The target is acyl carrier protein from the Terrabacteria group.

Target sequence: MSSEEILEKVKAIIVEQLGVADTAVTMEASFIDDLGADSLDIVELVMAIEEEFDIEIPDSDAEKVVTVGDVVDYIKENVQ

Starting antibody Fv, with heavy (HC) and light (LC) chains each numbered sequentially: VH: EVTLKESGPALVKPTQTLTLTCTFSGFSLSEKMRKFGWIRQPPGKALEWLANIWSSGRKYYNPSLKNRLTISKDTSKNQVVLTMTNMDPVDTATYYCAREHRRSYDVWGQGTMVTVSS VL: DIQMTQSPSSLSASVGDRVTITCLASEDIKFYLAWYQQKPGKAPKLLIYAAIRLQSGVPSRFSGSGSGTDYTLTISSLQPEDFATYYCQQSRNSSLTFGGGTKVEIK

Here is the predicted structure of the unmutated complex.
Amino acid sequence: MSSEEILEKVKAIIVEQLGVADTAVTMEASFIDDLGADSLDIVELVMAIEEEFDIEIPDSDAEKVVTVGDVVDYIKENVQ
Amino acid sequence: EVTLKESGPALVKPTQTLTLTCTFSGFSLSEKMRKFGWIRQPPGKALEWLANIWSSGRKYYNPSLKNRLTISKDTSKNQVVLTMTNMDPVDTATYYCAREHRRSYDVWGQGTMVTVSS
Amino acid sequence: DIQMTQSPSSLSASVGDRVTITCLASEDIKFYLAWYQQKPGKAPKLLIYAAIRLQSGVPSRFSGSGSGTDYTLTISSLQPEDFATYYCQQSRNSSLTFGGGTKVEIK
């Protein structure tokens, strides 16, 4: 999958889960600082992403993620 | 509505290999993920997780039983299969298959009792 | 492996009582916790996922709370049909573990 295809799917999840505008979800957007996610939101986002892409996101990998772009990169490296 | 049913032998002799089949049906077109797991429960005891398989074929096993377990799927038959080698009387339990969603088992089969004795 | 210590192992309560069941994880499980109800001779039934989220079709008298290592299932007003064994289960990592169970008996 291309990074653009991944971002489109991730954006849909973020918009639904966090209730933010499509335009707020950019590669540079921080989940906490820009999108207003709390720790429970992060857990639910992880669960939704694992389901959508059929991947596992160990907590050690999730801790390294700050921005939407970090998630897109992670998915690209782990999707089969 | 998703439903699951376990099938396999009710009685197994020590050292034999147990093969259990989980048949699933009632999938909705809105179902996004096909994660399944196996859980067992010895009589009067707690639940014990055995294995998971994802729709991608990725597999996870209970570390204490990893060398005895194999999980697989047959999508053409809507089946998930668990194989457990070198059965022992302590493995006597009810065996469940379950569907995993949001890291929780939200649909369970009714379970099948497997007794291991000579 | 993350160990899950569930307490009490059993309890008796009256209809209408508030019942609290506790699960202690050996390390932070970051809301990756589920609660199940199991009646005799039946498969477990999911009550709570993500520590606090009520599963569809589960009565609102059931609630989950907690964070970190300490999690709680609460039944706000115990009903006769709540006689069951309750299990917590962590899913923070790929090696899932259940608590030892709490048997709830109605007086």

Nothing here is measured experimentally; all structures and binding effects are computational predictions.

The first candidate changes HC Trp54 to Arg and LC Lys30 to Asn. The tryptophan lies against target Asp54, Ile55 and Glu56, while the lysine forms salt bridges with target Asp59 and Glu63. The predicted effect is positive, and this becomes the best design so far. HC Arg54 forms a salt bridge with target Glu56, and LC Asn30 only grazes target Ser39 and Val43. Target Asp54 gains contact with HC Arg34 but loses a backbone hydrogen bond with HC Ser56. Arginine plausibly suits this acidic loop, though neither substitution is tested alone.

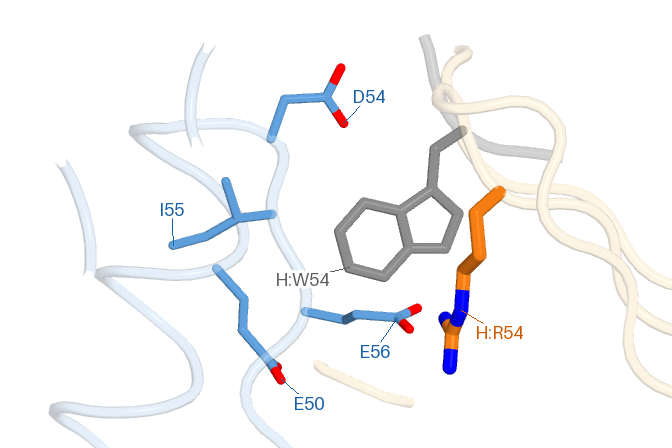
HC Trp54 to Arg, with the old side chain gray, the new one orange, and target Glu50, Asp54, Ile55 and Glu56 blue. The close-ups each come from a single predicted structure, whose polar contacts are dashed; a bond that most other predictions lack is treated as absent in the text.

Next comes LC Phe31 to Ser, replacing a ring that rests on Ser39, Leu40 and Val43 of a target helix. The candidate is predicted to bind much more weakly than the best design so far and is dropped. No reliable pose emerges, but a small polar side chain probably cannot cover this hydrophobic patch.

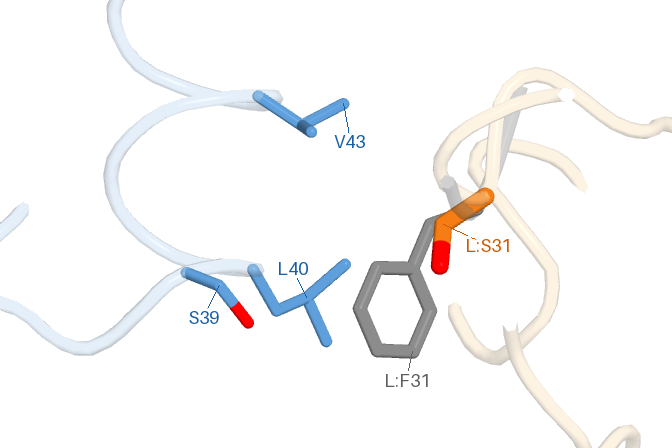
LC Phe31 to Ser beside target Ser39, Leu40 and Val43.

LC Arg53 to Tyr alters a residue that lies against target Glu44 and forms a salt bridge with it. The substitution is expected to hurt and is not kept. Tyrosine still touches the glutamate and hydrogen bonds to it, while HC Arg103 and LC Tyr32 lose their packing against target Met47. A neutral hydrogen bond seems a poor replacement for the charge pair.

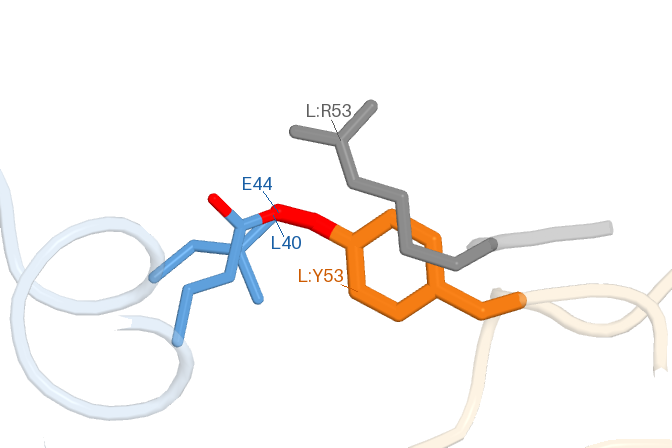
LC Arg53 to Tyr with target Leu40 and Glu44.

HC Arg58 to Tyr is paired with LC Ala50 to Tyr. The arginine makes a salt bridge with target Glu56, and the alanine sits against target Met47. Together they are predicted to be strongly deleterious, so neither is retained. The complex cannot be modelled with confidence. Tyrosine may be too bulky for the alanine's space, but its effect cannot be separated from the HC change.

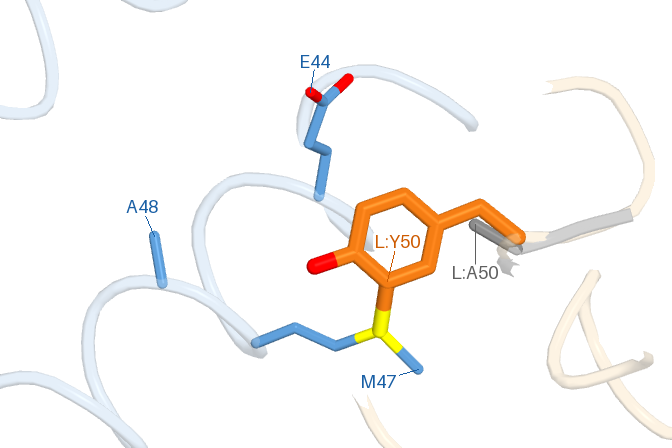
LC Ala50 to Tyr near target Glu44, Met47 and Ala48.

LC Asn30 to Glu changes a side chain in only light contact with target Ser39 and Val43. The predicted effect is strongly negative, and asparagine stays. The new carboxylate sits close to target Asp59, making repulsion between like charges the likely cause. Even a position with little contact can be sensitive to nearby charge.

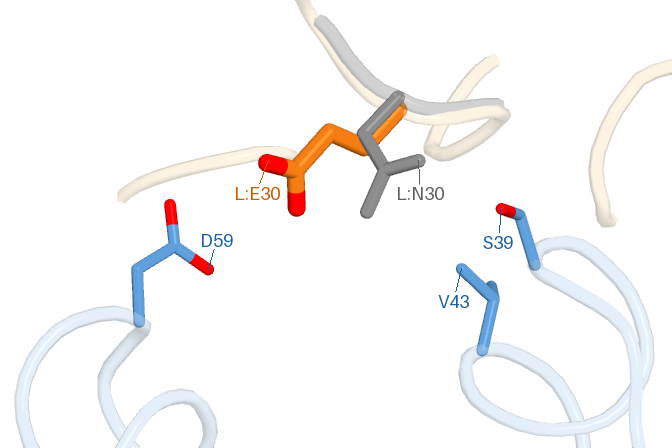
LC Asn30 to Glu with target Ser39, Val43 and Asp59.

Another candidate combines LC Asn30 to Pro with LC Tyr32 to Ile. The asparagine skims target Ser39 and Val43, whereas the tyrosine packs against target Val43 and Met47. The pair is predicted to weaken binding greatly and is set aside. Both new residues merely brush target Val43, the isoleucine also grazing target Asp59. HC Lys35 and HC Arg102 lose their bonds to target Glu51, and HC Arg34 leaves target Asp54. New links from HC Arg103 and LC Asn93 to target Asp59, and from HC Arg54 to target Glu56, apparently do not compensate. Lost aromatic packing or a loop constrained by proline could be responsible.

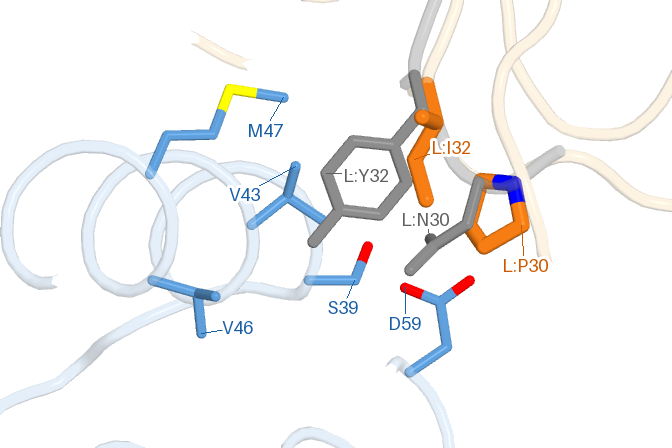
LC Tyr32 to Ile and LC Asn30 to Pro near target Val43, Met47 and Asp59.

HC Arg34 to Lys comes with LC Tyr32 to His. The arginine touches target Asp54 and hydrogen bonds to the backbone of target Glu51; the tyrosine covers target Val43 and Met47. This candidate is predicted to bind more weakly and is not adopted. Lysine forms a salt bridge with target Asp54, histidine hydrogen bonds to target Asp59, and HC Arg54 settles against target Glu56. These gains may not repay the lost hydrophobic packing and backbone bond.

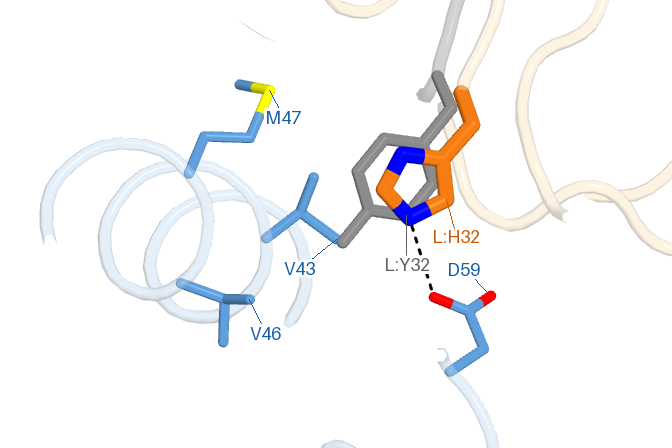
LC Tyr32 to His with target Val43, Val46, Met47 and Asp59.

LC Phe31 to Asp puts an acid in place of the ring lying on target Ser39, Leu40 and Val43. It is expected to hurt badly, and phenylalanine remains. The prediction gives no trustworthy arrangement of the partners. A carboxylate is presumably unsuited both to the nonpolar patch and to the target's overall negative charge.

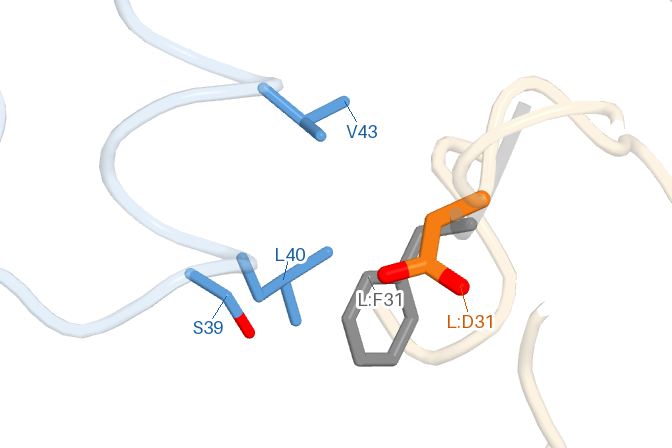
LC Phe31 to Asp beside target Ser39, Leu40 and Val43.

LC Ala50 to Ser and LC Arg53 to Gly alter the residues that meet target Met47 and Glu44, respectively. The predicted effect is negative and large, so both are discarded. Serine makes only glancing contact with target Leu40, Glu44 and Met47, and glycine has no persistent partner. Loss of the salt bridge probably contributes, perhaps along with poorer packing against the methionine.

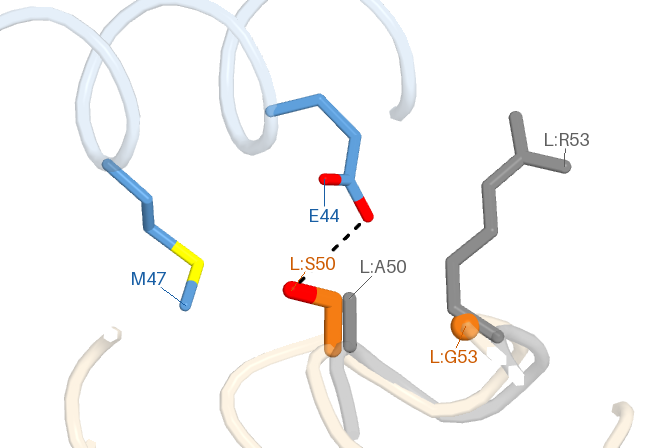
LC Ala50 to Ser and LC Arg53 to Gly with target Glu44 and Met47.

The next candidate carries LC Asn30 to Trp and LC Arg53 to Asn. Beforehand, the former position grazes target Ser39 and Val43, and the latter pairs with target Glu44. Binding is predicted to weaken sharply, leaving the best design so far unchanged. Tryptophan lies against target Asp59 and Glu63, and the new asparagine hydrogen bonds to target Glu44. A charge pair again gives way to a neutral bond, and a large ring beside two acids may add to the cost.

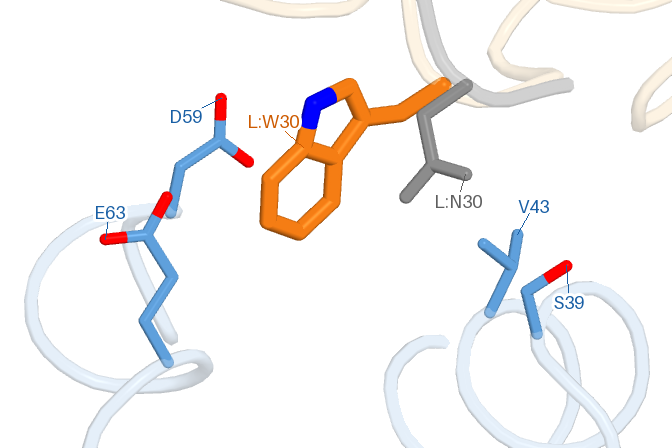
LC Asn30 to Trp among target Ser39, Val43, Asp59 and Glu63.

LC Tyr32 to Gly removes the side chain that contacts target Val43 and Met47. The substitution is predicted to be highly deleterious and is rejected. No dependable pose is found. Glycine likely leaves the hydrophobic surface uncovered and may also loosen the binder's loop.

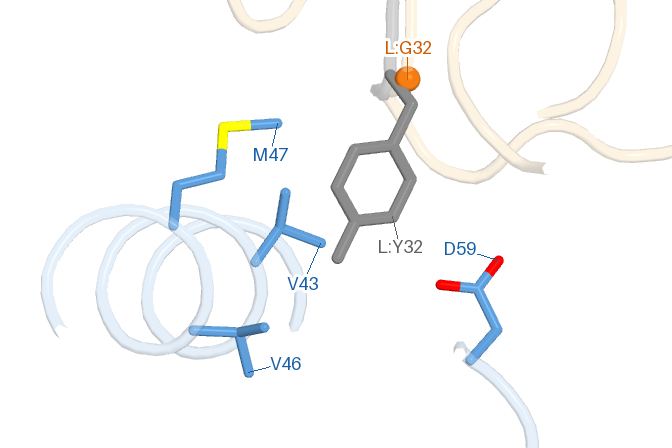
LC Tyr32 to Gly near target Val43, Val46, Met47 and Asp59.

LC Phe31 to Thr is tried with LC Ile52 to Trp. Both original residues touch target Leu40, and the phenylalanine also reaches target Ser39 and Val43. The candidate is predicted to bind far more weakly and goes no further. Both replacements pack against target Leu40 alone. HC Arg54 gains packing with target Glu56, while HC Arg34 loses it with target Asp54. Reduced coverage of the helix would fit the other LC Phe31 variants, although the bulky tryptophan may share the blame.

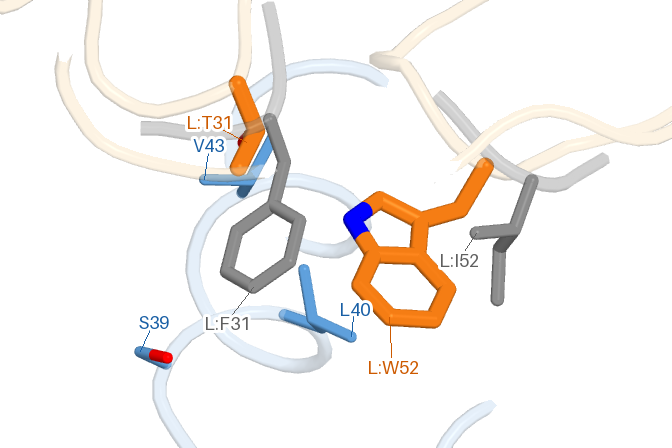
LC Phe31 to Thr and LC Ile52 to Trp with target Ser39, Leu40 and Val43.

HC Arg58 to Asn exchanges a salt bridge partner of target Glu56 for a shorter, neutral residue. It is predicted to strengthen binding and joins the best design so far. In this model asparagine only just reaches the glutamate, so the contacts do not explain the gain. One possibility is that a second arginine is unfavorable so near HC Arg54.

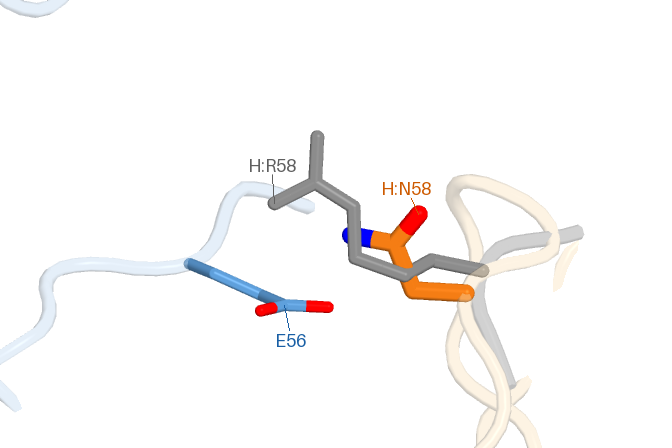
HC Arg58 to Asn beside target Glu56.

On this background, LC Phe31 to Met and LC Arg53 to Met replace the ring on target Ser39, Leu40 and Val43 and the charge paired with target Glu44. The combination is expected to hurt severely and is dropped. Its placement on the target is uncertain. Methionine offers neither a flat ring nor a positive charge, and either absence could matter.

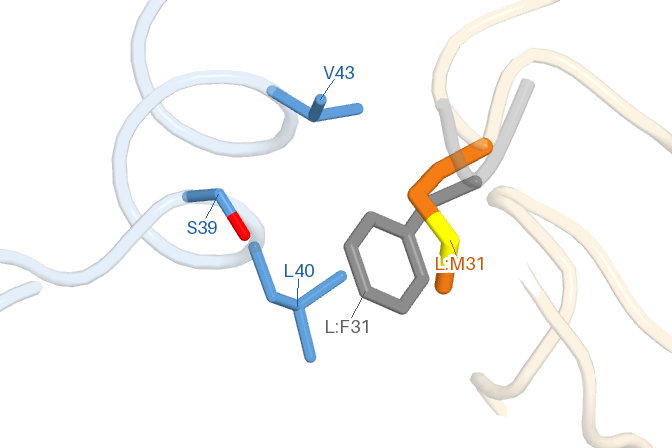
LC Phe31 to Met with target Ser39, Leu40 and Val43.

HC Met33 to Gly and HC Tyr105 to Phe involve residues with no consistent target contact in the best design so far. The pair is predicted to be neutral and is not carried forward. Neither replacement engages the target, which fits that result. Nearby, HC Lys32 gains packing and a salt bridge with target Glu52, without evident net benefit.

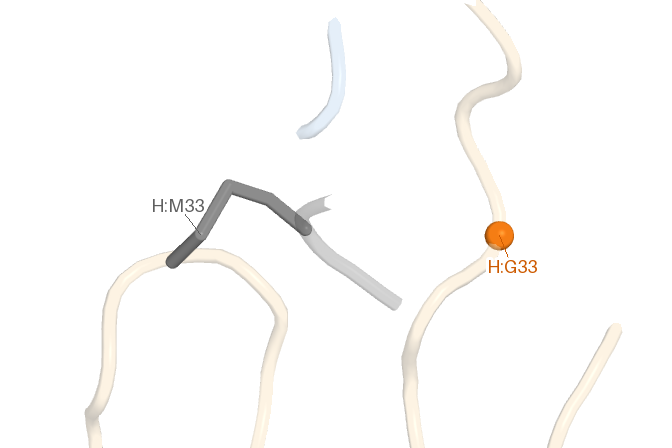
HC Met33 to Gly, with the old binder laid onto the new pose and no target residue close enough to draw.

HC Ser55 to Gly accompanies LC Arg53 to Gln. The serine hydrogen bonds to target Asp54, and the arginine forms its salt bridge with target Glu44. The predicted effect is strongly negative, so both original residues stay. Glycine scarcely contacts the aspartate, while glutamine touches and hydrogen bonds to the glutamate. HC Arg54 picks up a salt bridge with target Glu56, but the lost hydrogen bond and charge pair probably outweigh it.

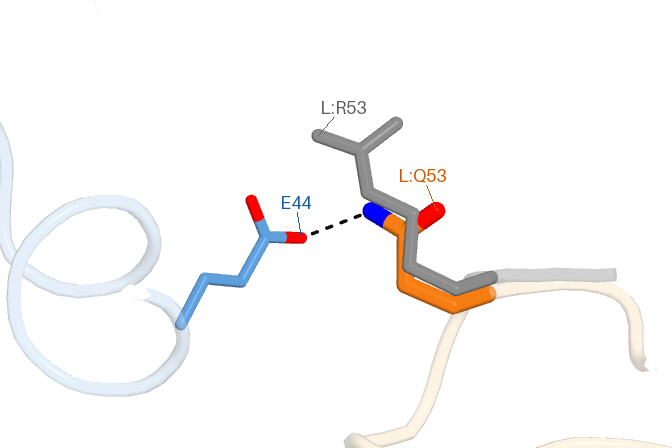
LC Arg53 to Gln beside target Glu44.

HC Met33 to Gly now appears with LC Ile52 to Val. The methionine has no stable target partner, and the isoleucine rests on target Leu40. This candidate is predicted to bind more tightly and becomes the best design so far. Valine keeps the leucine contact, and salt bridges appear from HC Lys32 to target Glu52 and from HC Arg54 to target Glu56. Both candidates with HC Gly33 show the lysine bridge, suggesting that glycine lets the loop adjust. The earlier pairing is neutral, however, so neither substitution can take sole credit.

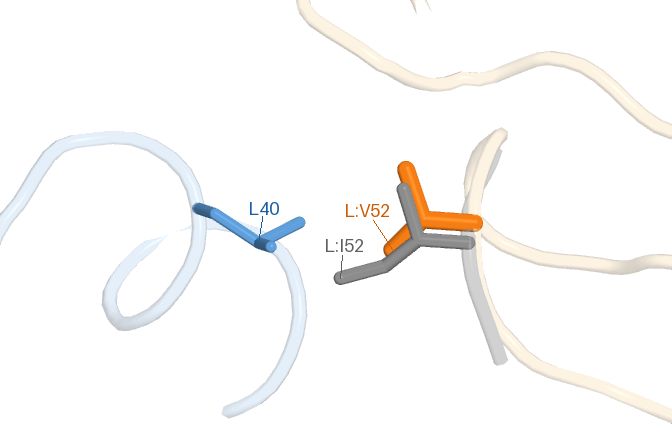
LC Ile52 to Val beside target Leu40.

HC Arg102 to Leu is combined with LC Val52 to Met. The arginine makes a backbone hydrogen bond with target Glu51, and the valine touches target Leu40. Predicted binding is about the same, and neither substitution is kept. HC Leu102 preserves the backbone bond and adds packing against target Met47 and Glu51. LC Met52 still meets target Leu40, but LC Ala50 loses contact with target Met47, so gains and losses may cancel.

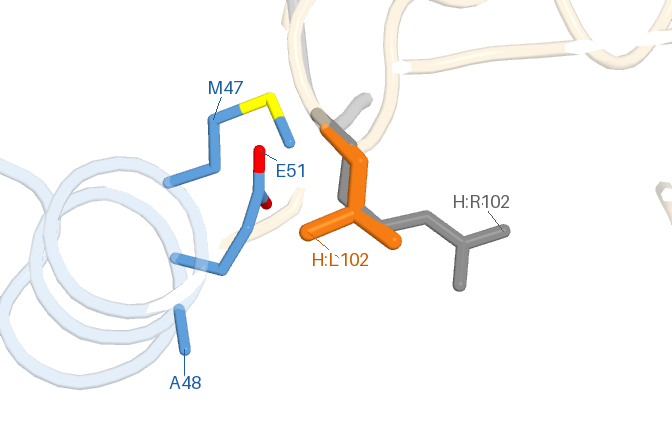
HC Arg102 to Leu with target Met47, Ala48 and Glu51.

The best design overall carries HC Met33 to Gly, HC Trp54 to Arg, HC Arg58 to Asn, LC Lys30 to Asn and LC Ile52 to Val. It is predicted to bind much more tightly than the starting design, with a confidently modelled interface.

Its sequence: VH: EVTLKESGPALVKPTQTLTLTCTFSGFSLSEKGRKFGWIRQPPGKALEWLANIRSSGNKYYNPSLKNRLTISKDTSKNQVVLTMTNMDPVDTATYYCAREHRRSYDVWGQGTMVTVSS VL: DIQMTQSPSSLSASVGDRVTITCLASEDINFYLAWYQQKPGKAPKLLIYAAVRLQSGVPSRFSGSGSGTDYTLTISSLQPEDFATYYCQQSRNSSLTFGGGTKVEIK

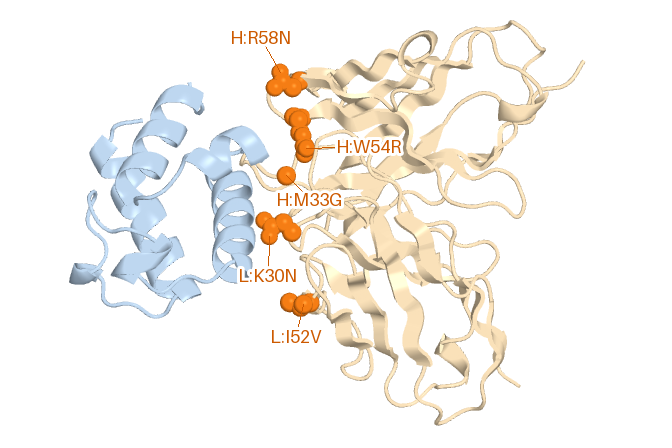
The whole final complex, with the target pale blue, the binder pale orange and side chains that differ from the start as orange spheres.

The predictions favor a binder that covers the target's hydrophobic helix face and meets the surrounding acids with positive or hydrogen-bonding groups. Aromatic LC Phe31 and LC Tyr32 together cover target Leu40, Val43 and Met47. Small LC Ala50 and an aliphatic residue such as LC Val52 complete that patch.

Around it, the modelled salt bridges join LC Arg53 to target Glu44, LC Arg92 to target Asp59, HC Arg103 to target Glu50, HC Lys35 to target Glu51, HC Lys32 to target Glu52 and HC Arg54 to target Glu56. Hydrogen bonds run from HC Ser55 to target Asp54, from HC Asn58 and HC Tyr60 to target Glu56, and from HC His101 and the HC Arg102 backbone to target Glu51. Several of these positions are never varied, so their importance is inferred from contacts alone.

The predictions disfavor replacing either LC aromatic residue, removing the charge of LC Arg53, or placing an acid at LC position 30. Positive charge is not favored everywhere, however: even against this acidic target, neutral asparagine ranks above arginine at HC position 58.